A nanobody against Immunity protein 53

The binder covers a mixed surface on its target, Immunity protein 53 of a polymorphic toxin system from Hymenobacteraceae. It spans an acidic helical stretch, a second helix with exposed hydrophobic side chains, and neighbouring strands and loops dotted with aromatic rings. All structures and binding outcomes here are computed, reflecting a model's view of the interface, and none is measured.

Target sequence, possibly one domain of the protein: MSDVKERIVKQGFWFYGGSIKKGVMIKAINYDFWYETEKEEGLDMEGEVPKLNENGEMYMITWTDATFNENESFKVGNLDLESTVNLAESVVGKINWIK

Starting binder, a nanobody (VHH) of 115 residues: QVQLQESGGGLVQAGGSLRLSCAASGSDVSRGVTTWYRQAPGKQREWVATMLPGGNKFYASSVEGRFTLSRDNAKNTVYLQMNSLKPEDTAVYYCNLYRKFNDYWGQGTQVTVSS

Numbering is sequential along each chain and follows no antibody scheme. Each mutant is built on and compared with the baseline, meaning the best design so far. Edits always refer to the binder.

R99Y changes a CDR3 arginine that forms a salt bridge with target E38. The edit counts as a predicted winner for binding and enters the baseline. The tyrosine hydrogen bonds to E38 and also lies against target W34, while binder F58 and Y98 pick up target V92 and V76. A ring with a hydroxyl probably suits a spot where an acid sits beside a tryptophan, since it can serve both.

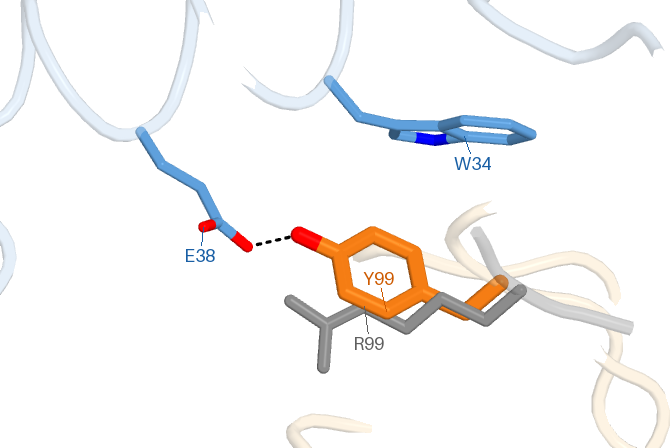
R99Y beside target W34 and E38, with the old side chain gray, the new one orange and target residues blue. In every panel, a dashed line is a polar contact in that particular model; the text follows the consensus of the predictions, so the two can differ.

R31N replaces the CDR1 arginine that pairs with target E41. This mutant is predicted to bind far more loosely, and the baseline stays. The model cannot place it reliably, so its contacts are unknown. Asparagine is shorter and uncharged, which suggests that the reach and charge of arginine matter here.

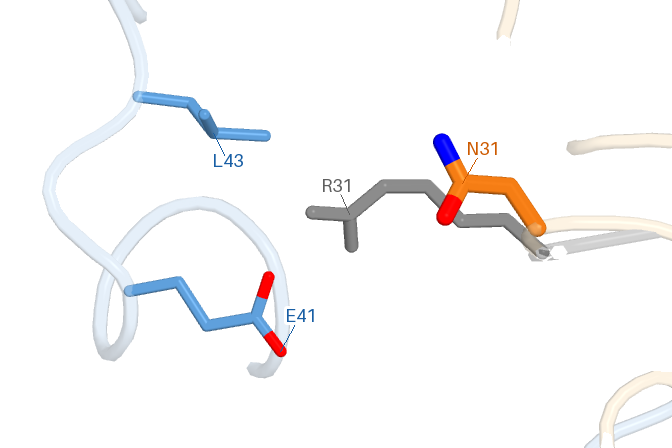
R31N laid onto the earlier design's pose, with target E41 and L43.

N56H and Y98L come together. In CDR2, N56 only grazes target F74, while in CDR3, Y98 rests on target W34, V76 and L87 and hydrogen bonds to the G77 backbone. The binder ends up with worse predicted binding, and the pair is dropped. H56 gains a hydrogen bond to target E72, but L98 keeps only L87, and binder V33 loses target V76. The missing tyrosine is a plausible cause, though the edits are not separated.

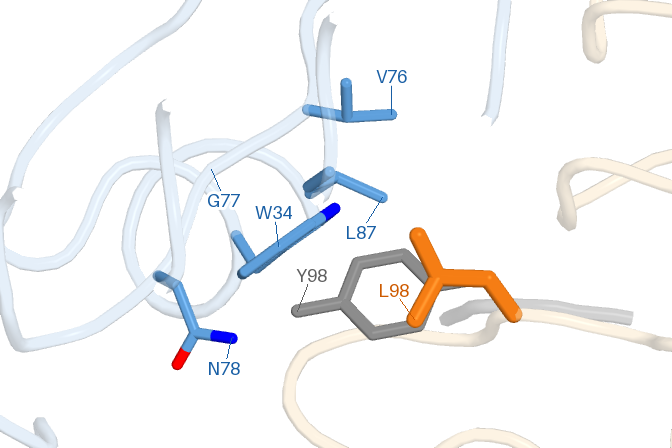
Y98L with target W34, V76, G77, N78 and L87.

T50I and K100V alter a CDR2 threonine touching target V91 and a CDR3 lysine that lies along target W34 and forms salt bridges with E38 and E48. Carrying both, the binder is expected to attach far less firmly, so neither is kept. No dependable pose emerges. Valine cannot pair with the acids and isoleucine adds bulk beside V91, so either edit could be responsible.

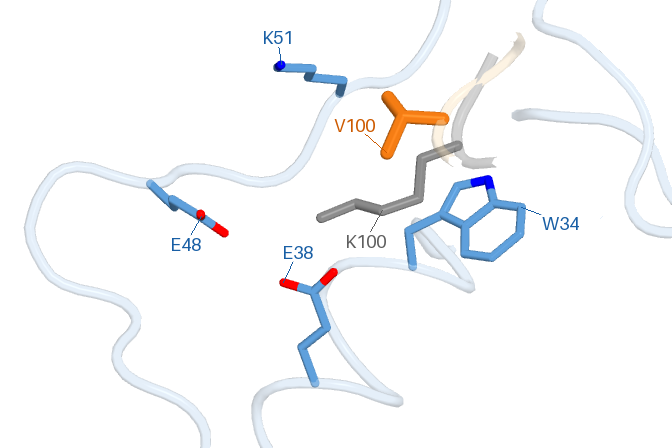
K100V with target W34, E38, E48 and K51.

Y98H, on its own, swaps the tyrosine that spans target W34, V76 and L87 and bonds to the G77 backbone. The prediction places it below the baseline, which stands. Histidine keeps the backbone bond and L87 but loses W34 and V76, and the pose shifts. Since leucine loses the same partners, this site seems to need the larger ring as well as a hydrogen bond.

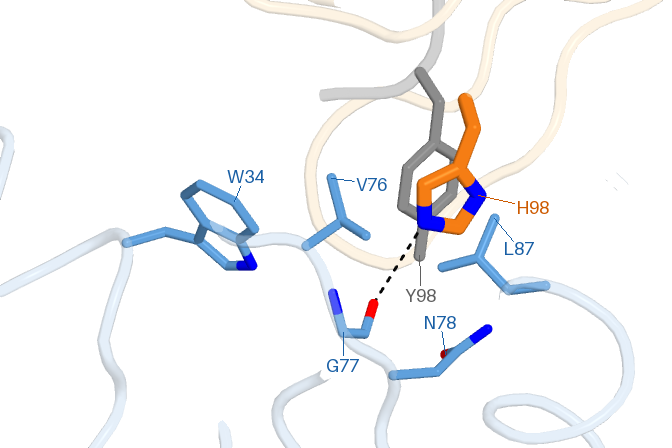
Y98H with target W34, V76, G77, N78 and L87.

F58L and F101V each remove a ring. F58 in CDR2 covers target W14, Y16, V91 and V92, and F101 in CDR3 sits among target D32, W34, K51, M58, N78 and L79. For this mutant, predicted affinity declines, and it is set aside. L58 retains only Y16, and V101 only N78 and L79. Binder Y37 gains a hydrogen bond to the target S90 backbone, apparently too little to offset the lost packing.

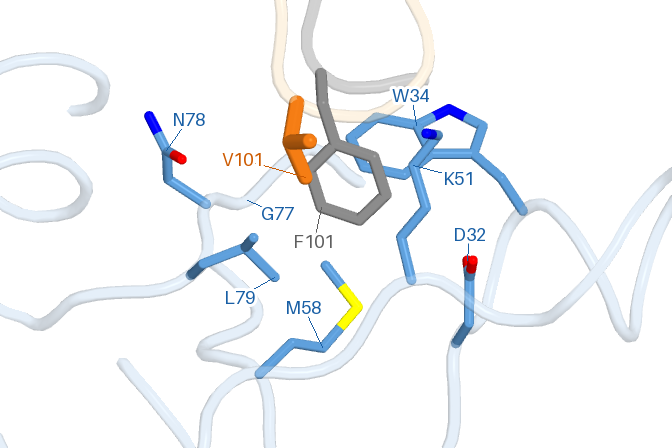
F101V with target D32, W34, K51, M58, N78 and L79.

T50L changes just the threonine that meets target V91. It is a predicted loser for binding and is not retained. Leucine still touches V91, but binder L52 loses target F74, and the backbone of binder K57 loses its hydrogen bond to target Y16. The larger side chain may nudge CDR2 out of position.

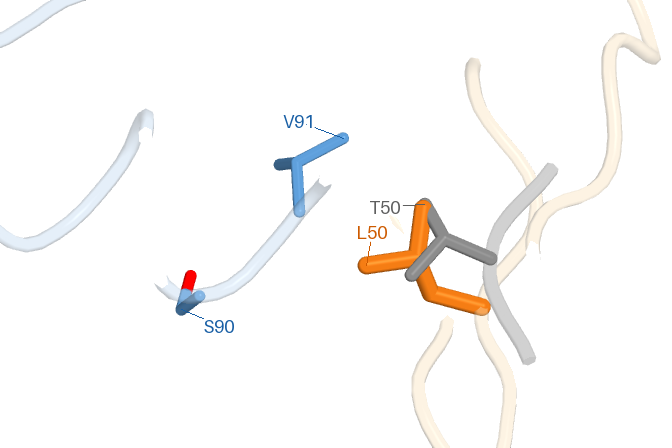
T50L with target S90 and V91.

F58L returns alongside Y59R, changing the ring over target W14, Y16, V91 and V92 and a CDR2 tyrosine that merely brushes Y16. The mutant is modelled to bind about as tightly as the baseline, which is unchanged. This time L58 keeps all of the phenylalanine's partners, while R59 makes no lasting contact. Leucine can apparently serve at 58 in some settings, which casts suspicion on F101V in the earlier pair.

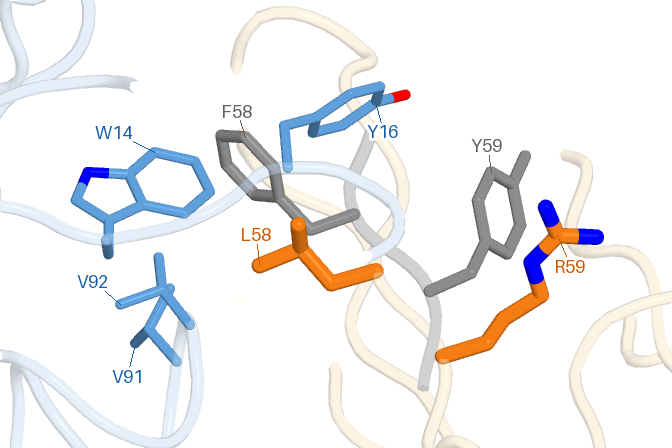
F58L and Y59R with target W14, Y16, V91 and V92.

V33L and G55S change a CDR1 valine resting on target V76 and a CDR2 glycine that has no regular partner. The binder ends up with better predicted binding, and both edits join the baseline. L33 keeps V76 and also reaches target V91, while S55 stays clear of the target and binder K57 loses its backbone bond to target Y16. Better filling of the hydrophobic gap by leucine is the likelier explanation, though neither edit is tested alone.

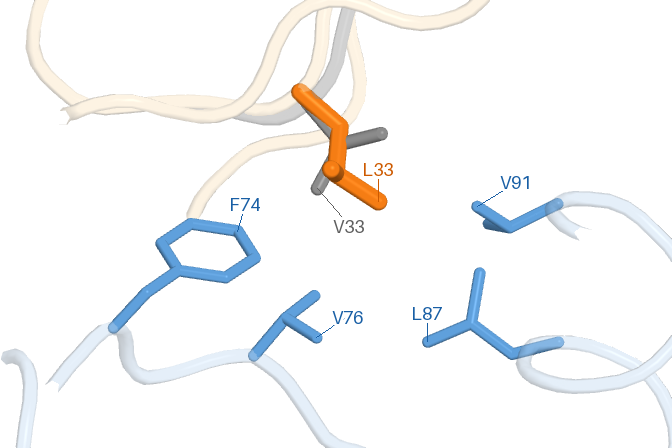
V33L with target F74, V76, L87 and V91.

P53G and N56A trim CDR2, where the proline leans on target F74 and the asparagine skims target E72. With these edits the binder is expected to attach more firmly, and both are carried forward. G53 and A56 make only glancing contact with those same residues, but binder L52 now reaches E72. Smaller residues may let the loop settle closer, although the contacts explain little of the gain.

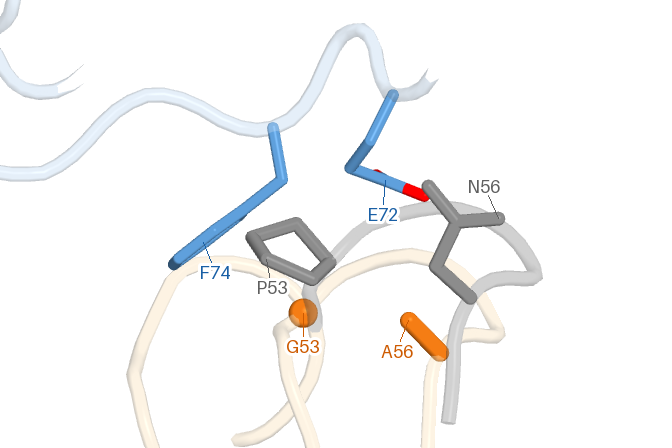
N56A and P53G with target E72 and F74.

L33F and F101Y enlarge the leucine now touching target F74, V76 and V91 and the phenylalanine against target W34, K51, M58, N78 and L79. The prediction puts this mutant far below the baseline, and it is discarded. F33 trades F74 for target L87, and Y101 adds hydrogen bonds to target D32 and the K51 backbone. However, binder Y99 loses its hold on target W34 and E38. Extra bulk at either site may displace CDR3, costing more than the new bonds return.

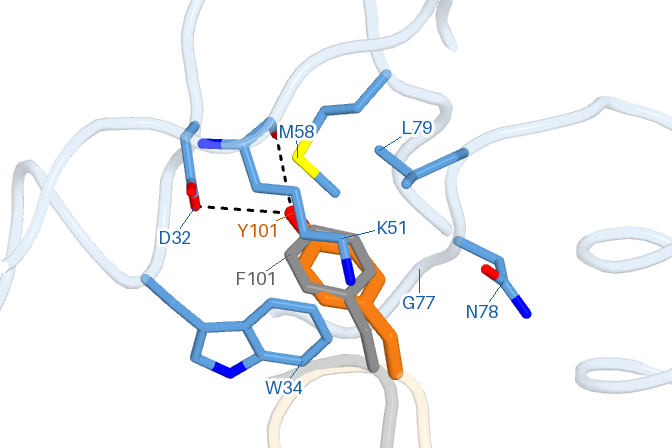
F101Y with target D32, W34, K51, M58, N78 and L79.

K57R exchanges a CDR2 lysine at the fringe of target Y16. Predicted affinity holds about steady, so the baseline keeps lysine. Arginine is just as marginal a contact, as might be expected of a swap that preserves charge at the rim of the interface.

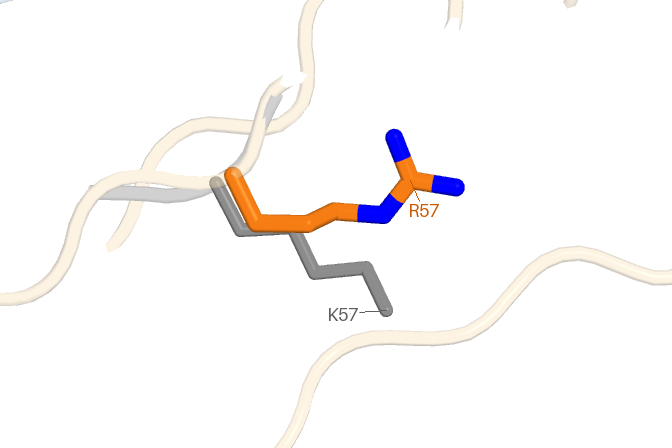
K57R, with no target residue close enough to be drawn.

Y99L and K100R edit adjacent CDR3 residues that both touch target W34, the tyrosine also bonding to E38 and the lysine pairing with E38 and E48. The pair comes out as a predicted loser and is left behind. R100 keeps those salt bridges and adds one to target D32, but L99 makes no consistent contact and binder Y98 loses W34. The added charge pairing probably cannot make up for the thinner aromatic cover.

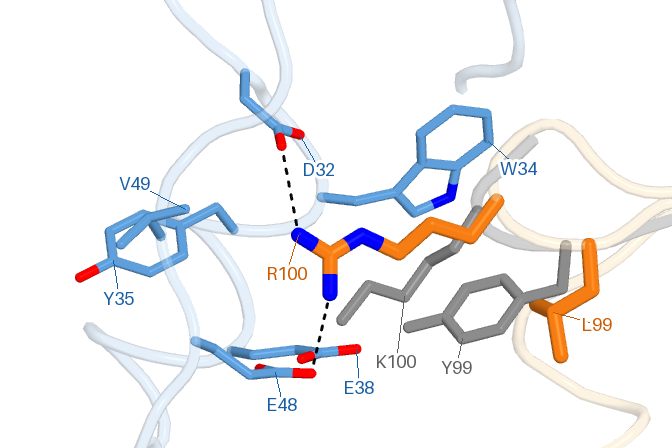
K100R and Y99L with target D32, W34, E38 and E48.

K100F and F101T replace the lysine bridging target E38 and E48 and the ring lodged among target W34, K51, M58, N78 and L79. The mutant is computed to bind far more loosely, and the baseline remains. F100 touches W34 and K51 but cannot form salt bridges, T101 reaches only N78 and L79, and binder Y99 slips off W34. A ring at 100 seems no substitute for a charge there and a ring next door.

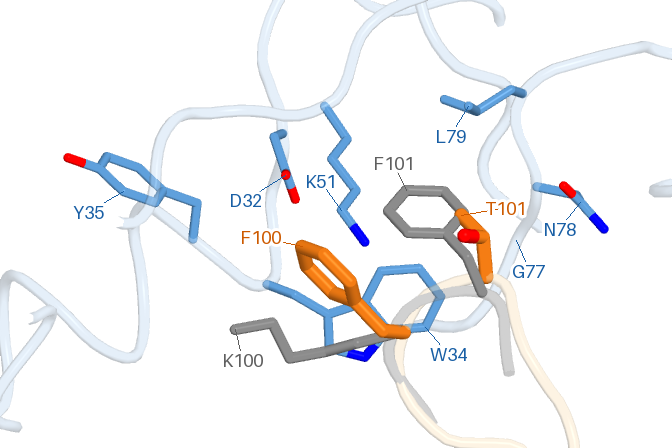
F101T and K100F with target D32, W34, K51, N78 and L79.

T50Y and F101S change the threonine, now in only faint contact with target V91, and the same CDR3 phenylalanine between target W34 and L79. The binder ends up with much worse predicted binding, so both are dropped. Its placement is too uncertain to give contacts. Crowding at 50 and an emptied site at 101 would each fit the earlier mutants.

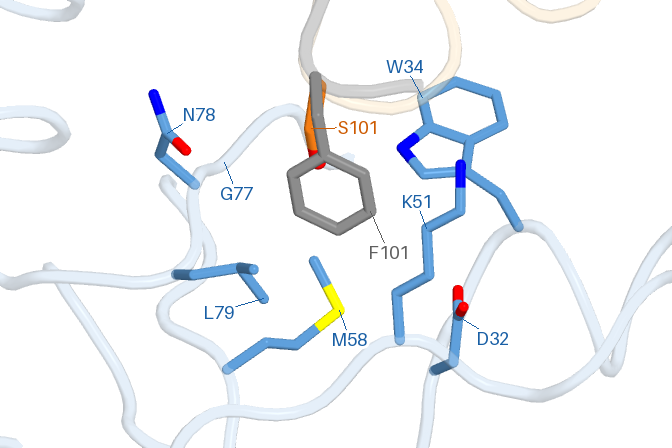
F101S with target D32, W34, K51, M58, N78 and L79.

G53M and F58L alter the glycine just within reach of target F74 and the ring over target W14, Y16, V91 and V92. Carrying them, the binder is expected to hold far less firmly, and the baseline is unchanged. M53 meets F74, but L58 loses both valines, binder L52 loses target E72, and binder Y99 loses target W34. Since F58L is tolerated in an earlier pairing, the long methionine may be pushing the loop away, though this is not isolated.

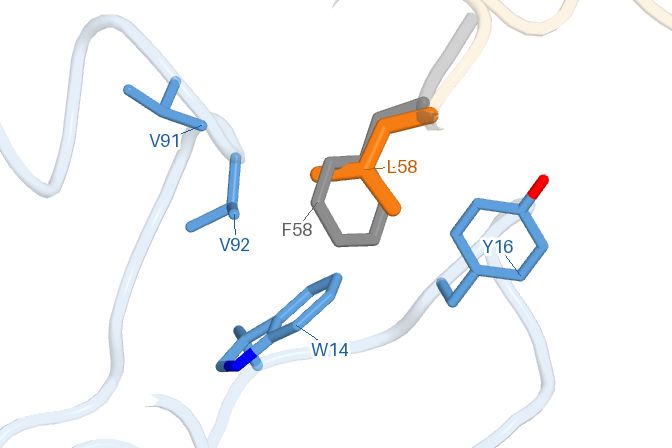
F58L with target W14, Y16, V91 and V92.

G32A and Y59P change a CDR1 glycine grazing target F74 and the CDR2 tyrosine at the edge of target Y16. The prediction places this mutant above the baseline, and both edits are kept. A32 remains a marginal contact, while P59 nestles against Y16 and forms a backbone-to-backbone hydrogen bond with target G17. Binder W47 gains target V92 and G93, and binder T50 bonds to the V91 backbone, although binder L52 loses target W63 and binder E64 loses its bond to Y16. Proline may hold the backbone in a useful shape, but alanine could contribute too.

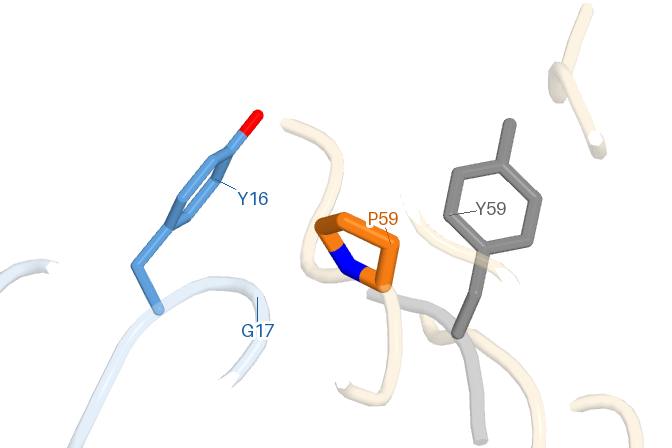
Y59P with target Y16 and G17.

This mutant is the best design overall, carrying G32A, V33L, P53G, G55S, N56A, Y59P and R99Y. It is predicted to bind far better than the starting nanobody, and its interface is modelled with confidence.

Final sequence: QVQLQESGGGLVQAGGSLRLSCAASGSDVSRALTTWYRQAPGKQREWVATMLGGSAKFPASSVEGRFTLSRDNAKNTVYLQMNSLKPEDTAVYYCNLYYKFNDYWGQGTQVTVSS

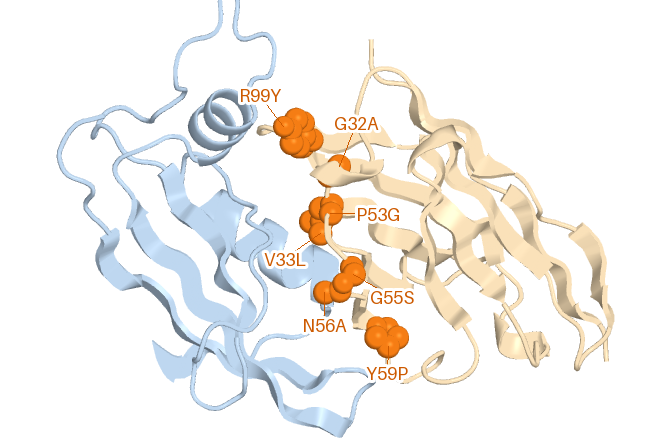
The whole final complex, with the target pale blue, the binder pale orange and side chains that differ from the start as orange spheres.

The predictions favor a binder that surrounds target W34 with aromatic rings and meets the nearby acids with positive charge. In CDR3, that means tyrosine at 98 to span target W34, V76 and L87, tyrosine at 99 for W34 and E38, lysine at 100 for E38 and E48, and phenylalanine at 101 reaching toward M58 and L79. In CDR1, arginine at 31 pairs with target E41.

Around target V91, the predictions favor a moderate hydrophobic fit, with leucine at binder position 33, a small threonine at 50 and the framework tryptophan at 47. Phenylalanine at 58 covers target W14 and Y16, and proline at 59 sits well beside Y16 and G17. Small residues at 53 and 56 appear to suit the loop facing target E72 and F74, while 57 accepts either lysine or arginine.

The changes to avoid are removing the charge at 31 and shrinking the ring at 98 or enlarging 50. On the evidence of paired edits only, the predictions also disfavor an uncharged 100, a small 101, leucine at 99, a long side chain at 53, and added bulk at 33 and 101 together. New hydrogen bonds or salt bridges do not rescue mutants that loosen the packing around target W34.